# Mutations in a nanobody against an SH2 domain-containing protein

The target is an SH2 domain-containing protein from Osteoglossocephalai.

Target sequence, possibly a single domain: MAQQEEPLYDFPEPTQPPGQRFQGHHRGRGSLKSISILDRLLLTGPVWFQLSINPATALHILQREPPGTFLVRKSRTSQRNVLCVRLADDSVPSFVQQFGIREEQSTLSLETSTISFPDLPRLVSFYCISRDVLPFPLELPEAIAKATSHKELESISHMGIGG

Starting nanobody, numbered sequentially rather than by an antibody scheme: QWQLVESGGGLVQAGGSLRLSCTASGFISSLSRIGWYRQTAGNEREWVALIYSGGSTSYADSVKGRFTISRDNAKNTVYLQMNSLKPEDTAVYYCTARLFIGGGYLEVYWGQGTPVTVSS

Predicted structure:
């Protein structure tokens, strides 16, 4: 089945902001480009991809984070990866919704979605800018989102989740 | 780059109110989200309140019902009205924003922080 790839950018983009600005301080650069969402995820896997935590631990971690914050854990009963997302409203018990990740022939998808990805970082990166079957886009943890260098991201990965 | 300028912090007695302001150098309607975090001594920054591009808001459980976030797009300003203040609300309050700039890129901006002290 053919998949349509959409550009990875913010959906409120139709309204133009006033003039572009250089991103923070950067030496030897004339560009405004920052570290991509995908690169942030690739460098911080141990923070958001938690193989050994159970649902109660995932809830404890996520309840302190704003809506959209996520992690991926491995379900011991199904042996599948599960995307855990902090919800915006306390109308559901525990504030966290779990989405199974279906794995078939070297591709991944959320179990209720028809969109396939070659790996988990690309799946998560896509959902940071698109809803598809999610109630809202995923939000990178603050420590990961605010980092300005590869070294900072690698440092966060060494420290684990908590930022 | 974007600049966020905070004001309105200070010393207040428990039960009192303060209103924080954060003025942005660009259109706040183009941000994916903007709002407030706070940092108490010895702790990591924690989420307080956020307003998203579509106008929806979210609040940390510890401030629900007491704090209200709002925005004035014409003035490029976001407000945090803090009522029924408690000594536990003592912190440095930071304005923060996220902007998607296309191509799978994200920028995060922080203000300088404005201290709030709530005396008992």
């Amino acid at each position: 089945m053919a998949q349509q790839e959409e550009p990875l950018y913010d959906f409120p983009e139709p309204t133009q902001p006033p003039g572009q600005r250089f991103q923070g301080h950067h030496r030897g650069r004339g560009s405004l480009k920052s570290i991509s969402i995908l690169d942030r995820l690739l460098l911080t896997g141990p923070v958001w991809f938690q193989l050994s935590i159970n649902p109660a631990t995932a809830l404890h971690i996520l309840q302190r984070e704003p809506p959209g914050t996520f992690l991926v854990r491995k379900s011991r009963t199904s042996q599948r990866n599960v995307l855990c997302v902090r919800l915006a409203d306390d109308s559901v018990p525990s504030f966290v919704q779990q989405f199974g990740i279906r794995e078939e022939q070297s591709t991944l998808s959320l179990e209720t979605s028809t969109i396939s990805f070659p790996d988990l970082p690309r799946l998560v990166s896509f959902y940071c800018i698109s809803r598809d079957v999610l109630p809202f886009p995923l939000e990178l943890p603050e420590a990961i989102a605010k980092a300005t260098s590869h070294k900072e991201l690698e440092s966060i990965s060494h420290m684990g989740i908590g930022g | 780059q974007w600049q966020l300028v905070e004001s309105g912090g200070g010393l207040v007695q428990a039960g009192g109110s303060l209103r924080l302001s954060c003025t942005a150098s660009g259109f706040i309607s183009s941000l994916s989200r903007i709002g407030w975090y706070r940092q108490t001594a010895g702790n990591e920054r924690e989420w307080v309140a956020l307003i998203y591009s579509g106008g929806s808001t979210s609040y940390a459980d510890s401030v629900k019902g007491r704090f209200t976030i709002s925005r004035d797009n014409a003035k490029n300003t976001v407000y945090l009205q803090m009522n029924s203040l408690k000594p536990e609300d003592t912190a440095v309050y930071y304005c923060t924003a996220r902007l998607f700039i296309g191509g799978g890129y994200l920028e995060v901006y922080w203000g300088q922080g404005t201290p709030v002290t709530v005396s008992s």

All structures and binding outcomes here come from computational prediction, not from measurement.

## Step 1: R33T

Q: What is the predicted consequence of R33T for target engagement?

A: Probably much weaker engagement. The binder's Arg33, in CDR1, rests against target Glu139 and forms salt bridges with both Glu139 and Glu142. With threonine, the nanobody cannot be placed reliably on the target. A short, neutral side chain presumably lacks the reach and charge to serve this acidic pair. The starting design remains the current lead.

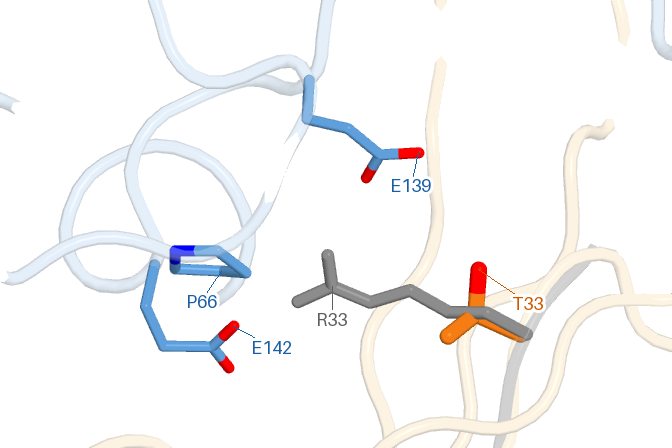
R33T laid onto the earlier pose, with the old side chain gray, the new one orange, and target Pro66, Glu139 and Glu142 blue. These views use one predicted model apiece and draw its polar contacts as dashes; a bond that most other predictions lack is treated as absent in the text.

## Step 2: F100L

Q: Does F100L make the modelled binder stickier to the target?

A: Yes, it is predicted to be stickier. In CDR3, the binder's Phe100 lies against the target's helical Ile37 and Ile129. Leucine keeps only the Ile129 contact, and the nanobody shifts. A smaller, still hydrophobic side chain may let the loop settle more comfortably, though the contacts alone do not explain the gain. F100L is carried forward.

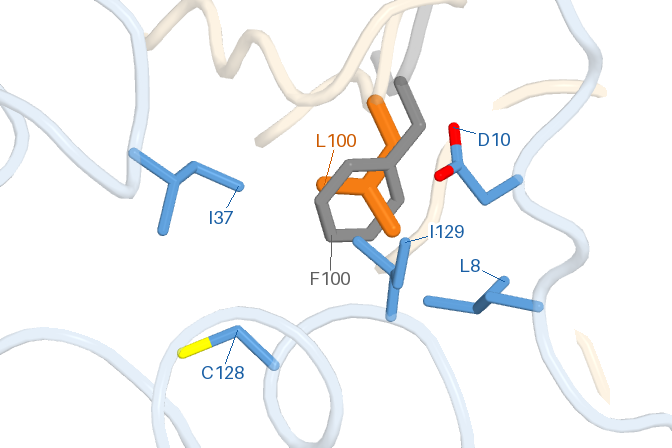
F100L near target Ile37, Cys128 and Ile129.

## Step 3: S30G and S58A

Q: Could S30G with S58A weaken the predicted interaction?

A: Unlikely; the pair is expected to strengthen it. Binder position 30, in CDR1, has no lasting target contact in either the current lead or the variant. Position 58, in CDR2, touches target Pro67 as serine and as alanine. The nanobody moves, and its framework Trp47 gains a hydrogen bond to the backbone of target Arg64. Alanine may suit the nonpolar proline ring better, but neither mutation is tested alone. Both join the current lead.

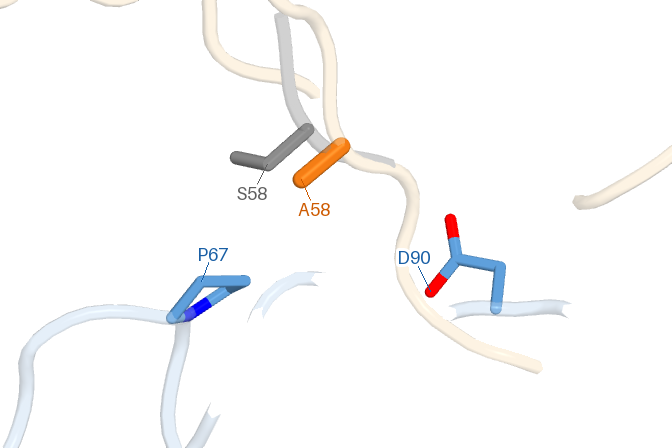
S58A near target Pro67 and Asp90.

## Step 4: E107V

Q: Is E107V something I'd regret ordering, binding-wise?

A: Probably; predicted binding gets far worse. The binder's Glu107, in CDR3, makes no consistent contact with the target, yet valine leaves no dependable model of the complex. The contacts do not explain this, although an effect on loop shape or charge balance is possible. Glu107 stays.

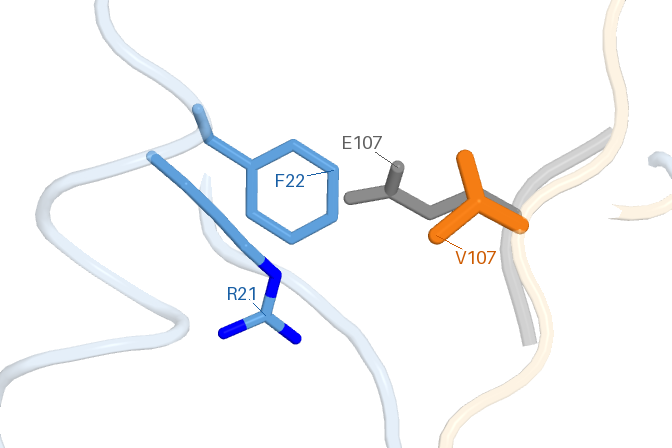
E107V laid onto the earlier pose, with target Arg21 and Phe22.

## Step 5: E107P

Q: For binding to the target, is E107P an upgrade or a downgrade?

A: A large predicted downgrade. Proline replaces the same glutamate, and again no convincing complex forms. Valine and proline both remove a negative charge and restrict the backbone, so either effect could underlie the two results. The current lead is unchanged.

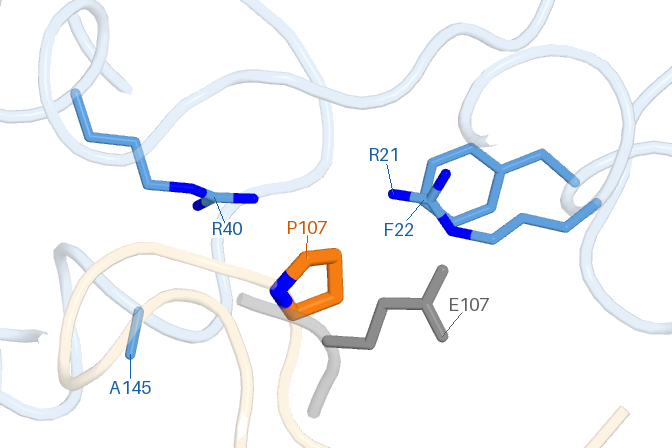
E107P laid onto the earlier pose, with target Arg21, Phe22, Arg40 and Ala145.

## Step 6: L50H

Q: What should L50H do to predicted target engagement?

A: It is expected to weaken engagement greatly. The binder's Leu50, in CDR2, sits against Pro66 in a target loop, while the histidine variant has no clear placement. A polar, rigid imidazole is plausibly a poor substitute for leucine against proline's hydrocarbon ring. Leu50 is kept.

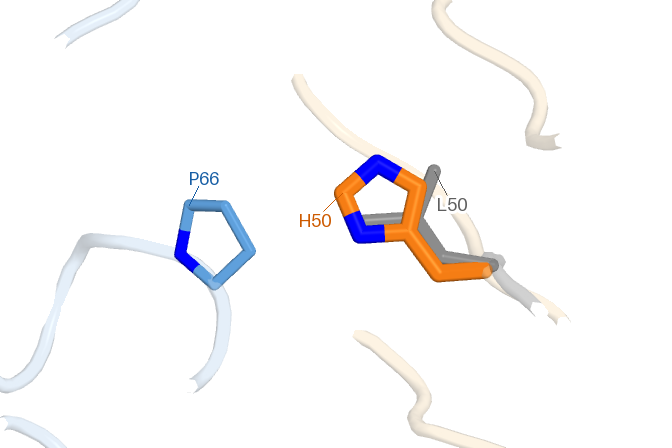
L50H laid onto the earlier pose, with target Pro66.

## Step 7: V108L

Q: Is V108L expected to make this binder stickier?

A: No, it is predicted to be far less sticky. The binder's Val108, in CDR3, meets Ala145 on a target helix. Leucine is only one carbon larger, yet the docking becomes uncertain. The site may have little spare room, or the loop may depend on valine's branching close to the backbone. Val108 stays.

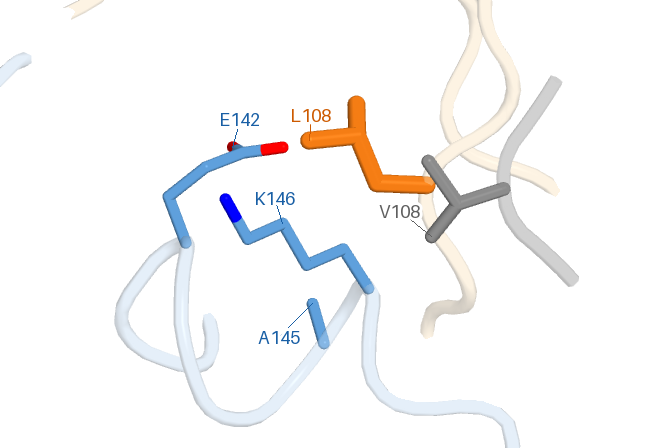
V108L laid onto the earlier pose, with target Glu142, Ala145 and Lys146.

## Step 8: A58L

Q: Could A58L weaken the modelled interaction?

A: Yes, it is predicted to weaken it severely. The binder's Ala58 touches target Pro67, but leucine yields no trustworthy arrangement of the two proteins. Since serine and alanine both fit here, the likely problem is bulk. The current lead keeps alanine.

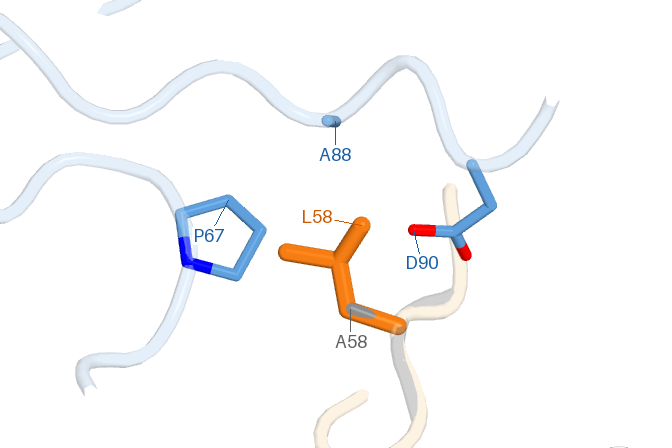
A58L laid onto the earlier pose, with target Pro67, Ala88 and Asp90.

## Step 9: S32R

Q: Would I regret ordering S32R, as far as binding goes?

A: No, it improves predicted binding. The binder's Ser32, in CDR1, has no regular partner on the target. Arginine hydrogen-bonds to the backbones of target Cys128 and Leu138, and lies along Glu139, forming a salt bridge with it.

The nanobody shifts as well. Its Arg33 gives up the salt bridge to Glu139, its Trp47 leaves target Pro67, and its Lys64 leaves target Asp90 and comes near the target's similarly charged Arg86. The long, positive side chain's new contacts apparently outweigh these costs. S32R joins the current lead.

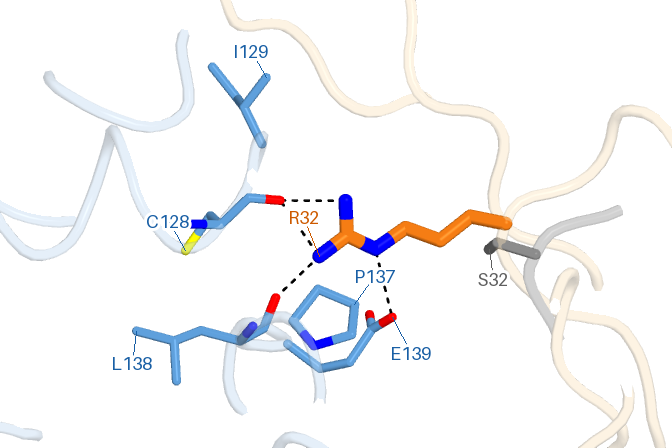
S32R near target Cys128, Leu138 and Glu139.

## Step 10: G104V

Q: Is the G104V variant an upgrade or a downgrade for binding?

A: A steep downgrade, by prediction. The binder's Gly104, in CDR3, makes a backbone-to-backbone hydrogen bond with target Ile37. With valine, no reliable binding position emerges. Such a close approach may leave no space for a side chain, or may require backbone angles that favor glycine. Gly104 stays.

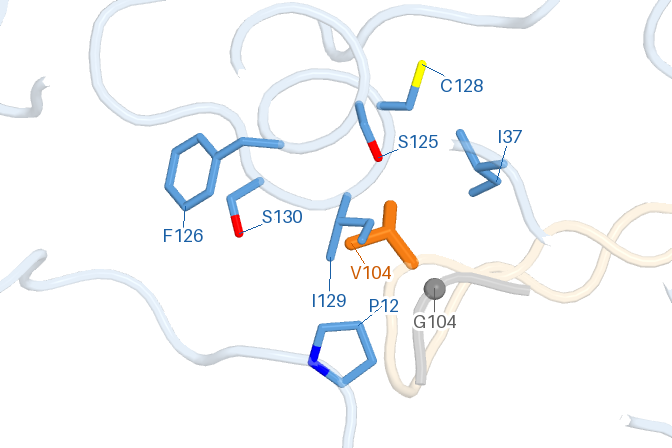
G104V laid onto the earlier pose, with target Ile37, Cys128 and Ile129.

## Step 11: R33S and Y109L

Q: What consequence do R33S and Y109L together have for modelled engagement?

A: Much weaker engagement is predicted. The binder's Arg33 forms a salt bridge with target Glu142, whereas serine holds no stable contact. Binder position 109, in CDR3, has none before or after. In the shifted complex, binder Trp47 loses its hydrogen bond to target Arg64 but regains Pro67, and binder Tyr105 meets target Arg27. Losing the arginine is a plausible cause, given R33T, but Y109L may also contribute. Neither is kept.

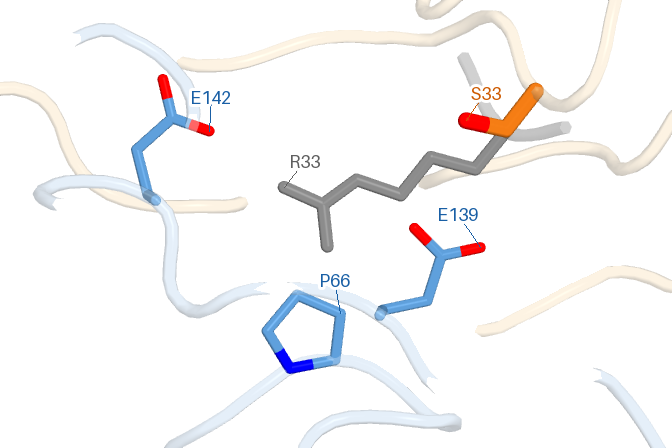
R33S near target Pro66, Glu139 and Glu142.

## Step 12: R32S and L106R

Q: Is R32S with L106R an order I'd regret, binding-wise?

A: Probably; computed binding is far worse. In the current lead, Arg32 engages target Cys128, Leu138 and Glu139, and CDR3's Leu106 rests on target Ile37. The double mutant cannot be docked with confidence. It differs from the step 3 design only by L106R, which suggests that a charge beside hydrophobic Ile37 does harm beyond the loss of Arg32. Both mutations are dropped.

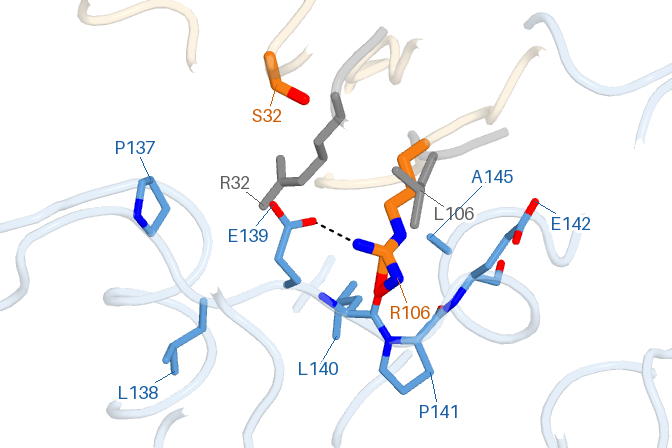
L106R and R32S, with target Leu138, Glu139, Glu142 and Ala145.

## Step 13: G104M

Q: Does G104M make the binder stickier in the prediction?

A: No, it is modelled as much less sticky. Methionine replaces the glycine that bonds to the backbone of target Ile37, and the nanobody's placement becomes unclear. Flexible methionine fares poorly just as branched valine does, which suggests a need for glycine itself. The current lead stands.

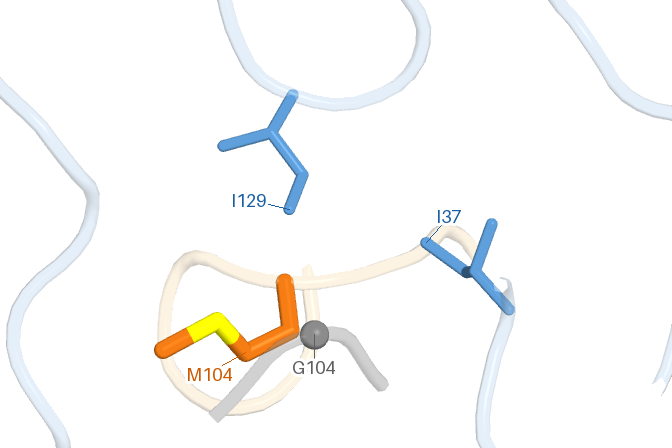
G104M laid onto the earlier pose, with target Ile37 and Ile129.

## Step 14: Y52L

Q: Could Y52L weaken the computed interaction with the target?

A: Yes, a large loss is predicted. The binder's Tyr52, in CDR2, hydrogen-bonds to the backbone of target Pro67 and nestles against Pro67, Phe136 and Glu139. Leucine gives no well-defined complex. Lacking both the broad ring and the hydroxyl, it probably cannot bridge these two target loops. Tyr52 is retained.

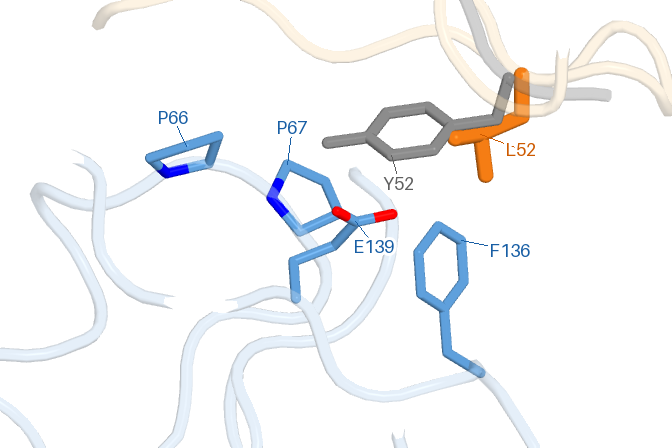
Y52L laid onto the earlier pose, with target Pro66, Pro67, Phe136 and Glu139.

## Step 15: Y105H

Q: For target binding, is Y105H an upgrade or a downgrade?

A: Neither; the prediction is a sideways move. The binder's Tyr105, in CDR3, lies along target Ser34, Ile35 and Ser36. Histidine keeps those contacts and adds hydrogen bonds to the backbone and side chain of Ser34. As the nanobody shifts, its Trp47 regains target Pro67 and its Lys64 moves away from target Arg86, but its Tyr52 loses target Phe136. Gains and losses may cancel, and the current lead keeps Tyr105.

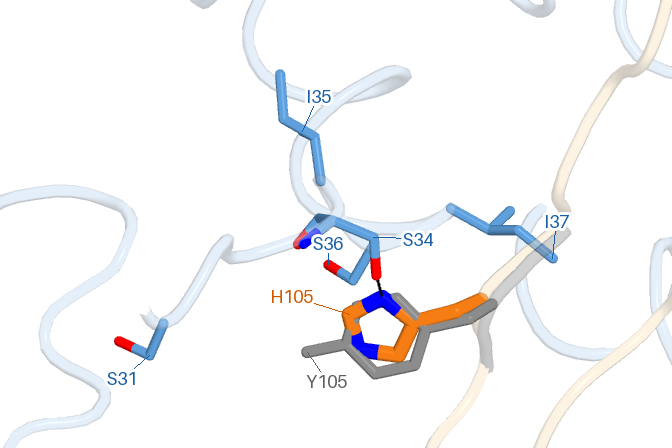
Y105H near target Ser34, Ile35 and Ser36.

## The resulting design

The best design is the step 9 variant, carrying S30G, S32R, S58A and F100L. It is predicted to bind far better than the starting nanobody, with a confidently modelled interface.

Final sequence: QWQLVESGGGLVQAGGSLRLSCTASGFISGLRRIGWYRQTAGNEREWVALIYSGGSTAYADSVKGRFTISRDNAKNTVYLQMNSLKPEDTAVYYCTARLLIGGGYLEVYWGQGTPVTVSS

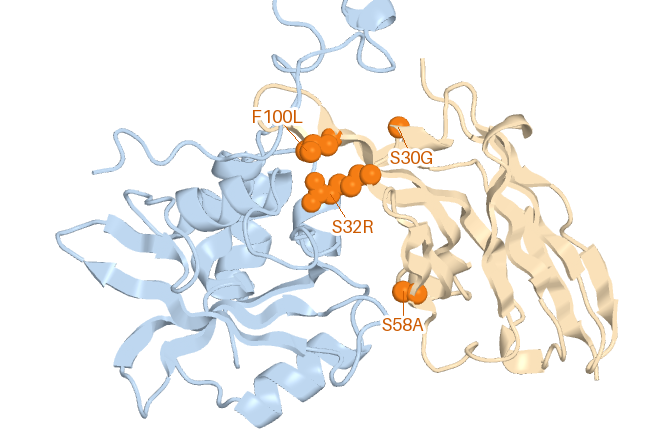
The final complex, with the target pale blue, the binder pale orange, and side chains that differ from the start as orange spheres.

## What this target wants from a binder

The predictions favor long, positive side chains facing target Glu139 and Glu142. Binder Arg32 and Arg33 supply them, along with Arg98, which pairs with both glutamates, while binder Tyr37 hydrogen-bonds to Glu142. These last two binder positions are untested.

Around target Pro66 and Pro67, the models favor leucine at binder position 50, tyrosine at 52 and a small residue at 58, with framework Trp47 alongside. In CDR3, they favor moderately sized hydrophobic residues: Leu100 against target Ile129, Leu106 against Ile37 and Val108 against Ala145. Glycine is preferred at binder position 104, where the backbones meet, while 105 accepts tyrosine or histidine.

The predictions argue against removing the binder's CDR1 arginines, adding bulk at 58, 104 or 108, and placing histidine at 50, leucine at 52 or arginine at 106. They also favor keeping Glu107 over valine or proline, so a residue without a lasting target contact is not necessarily free to change.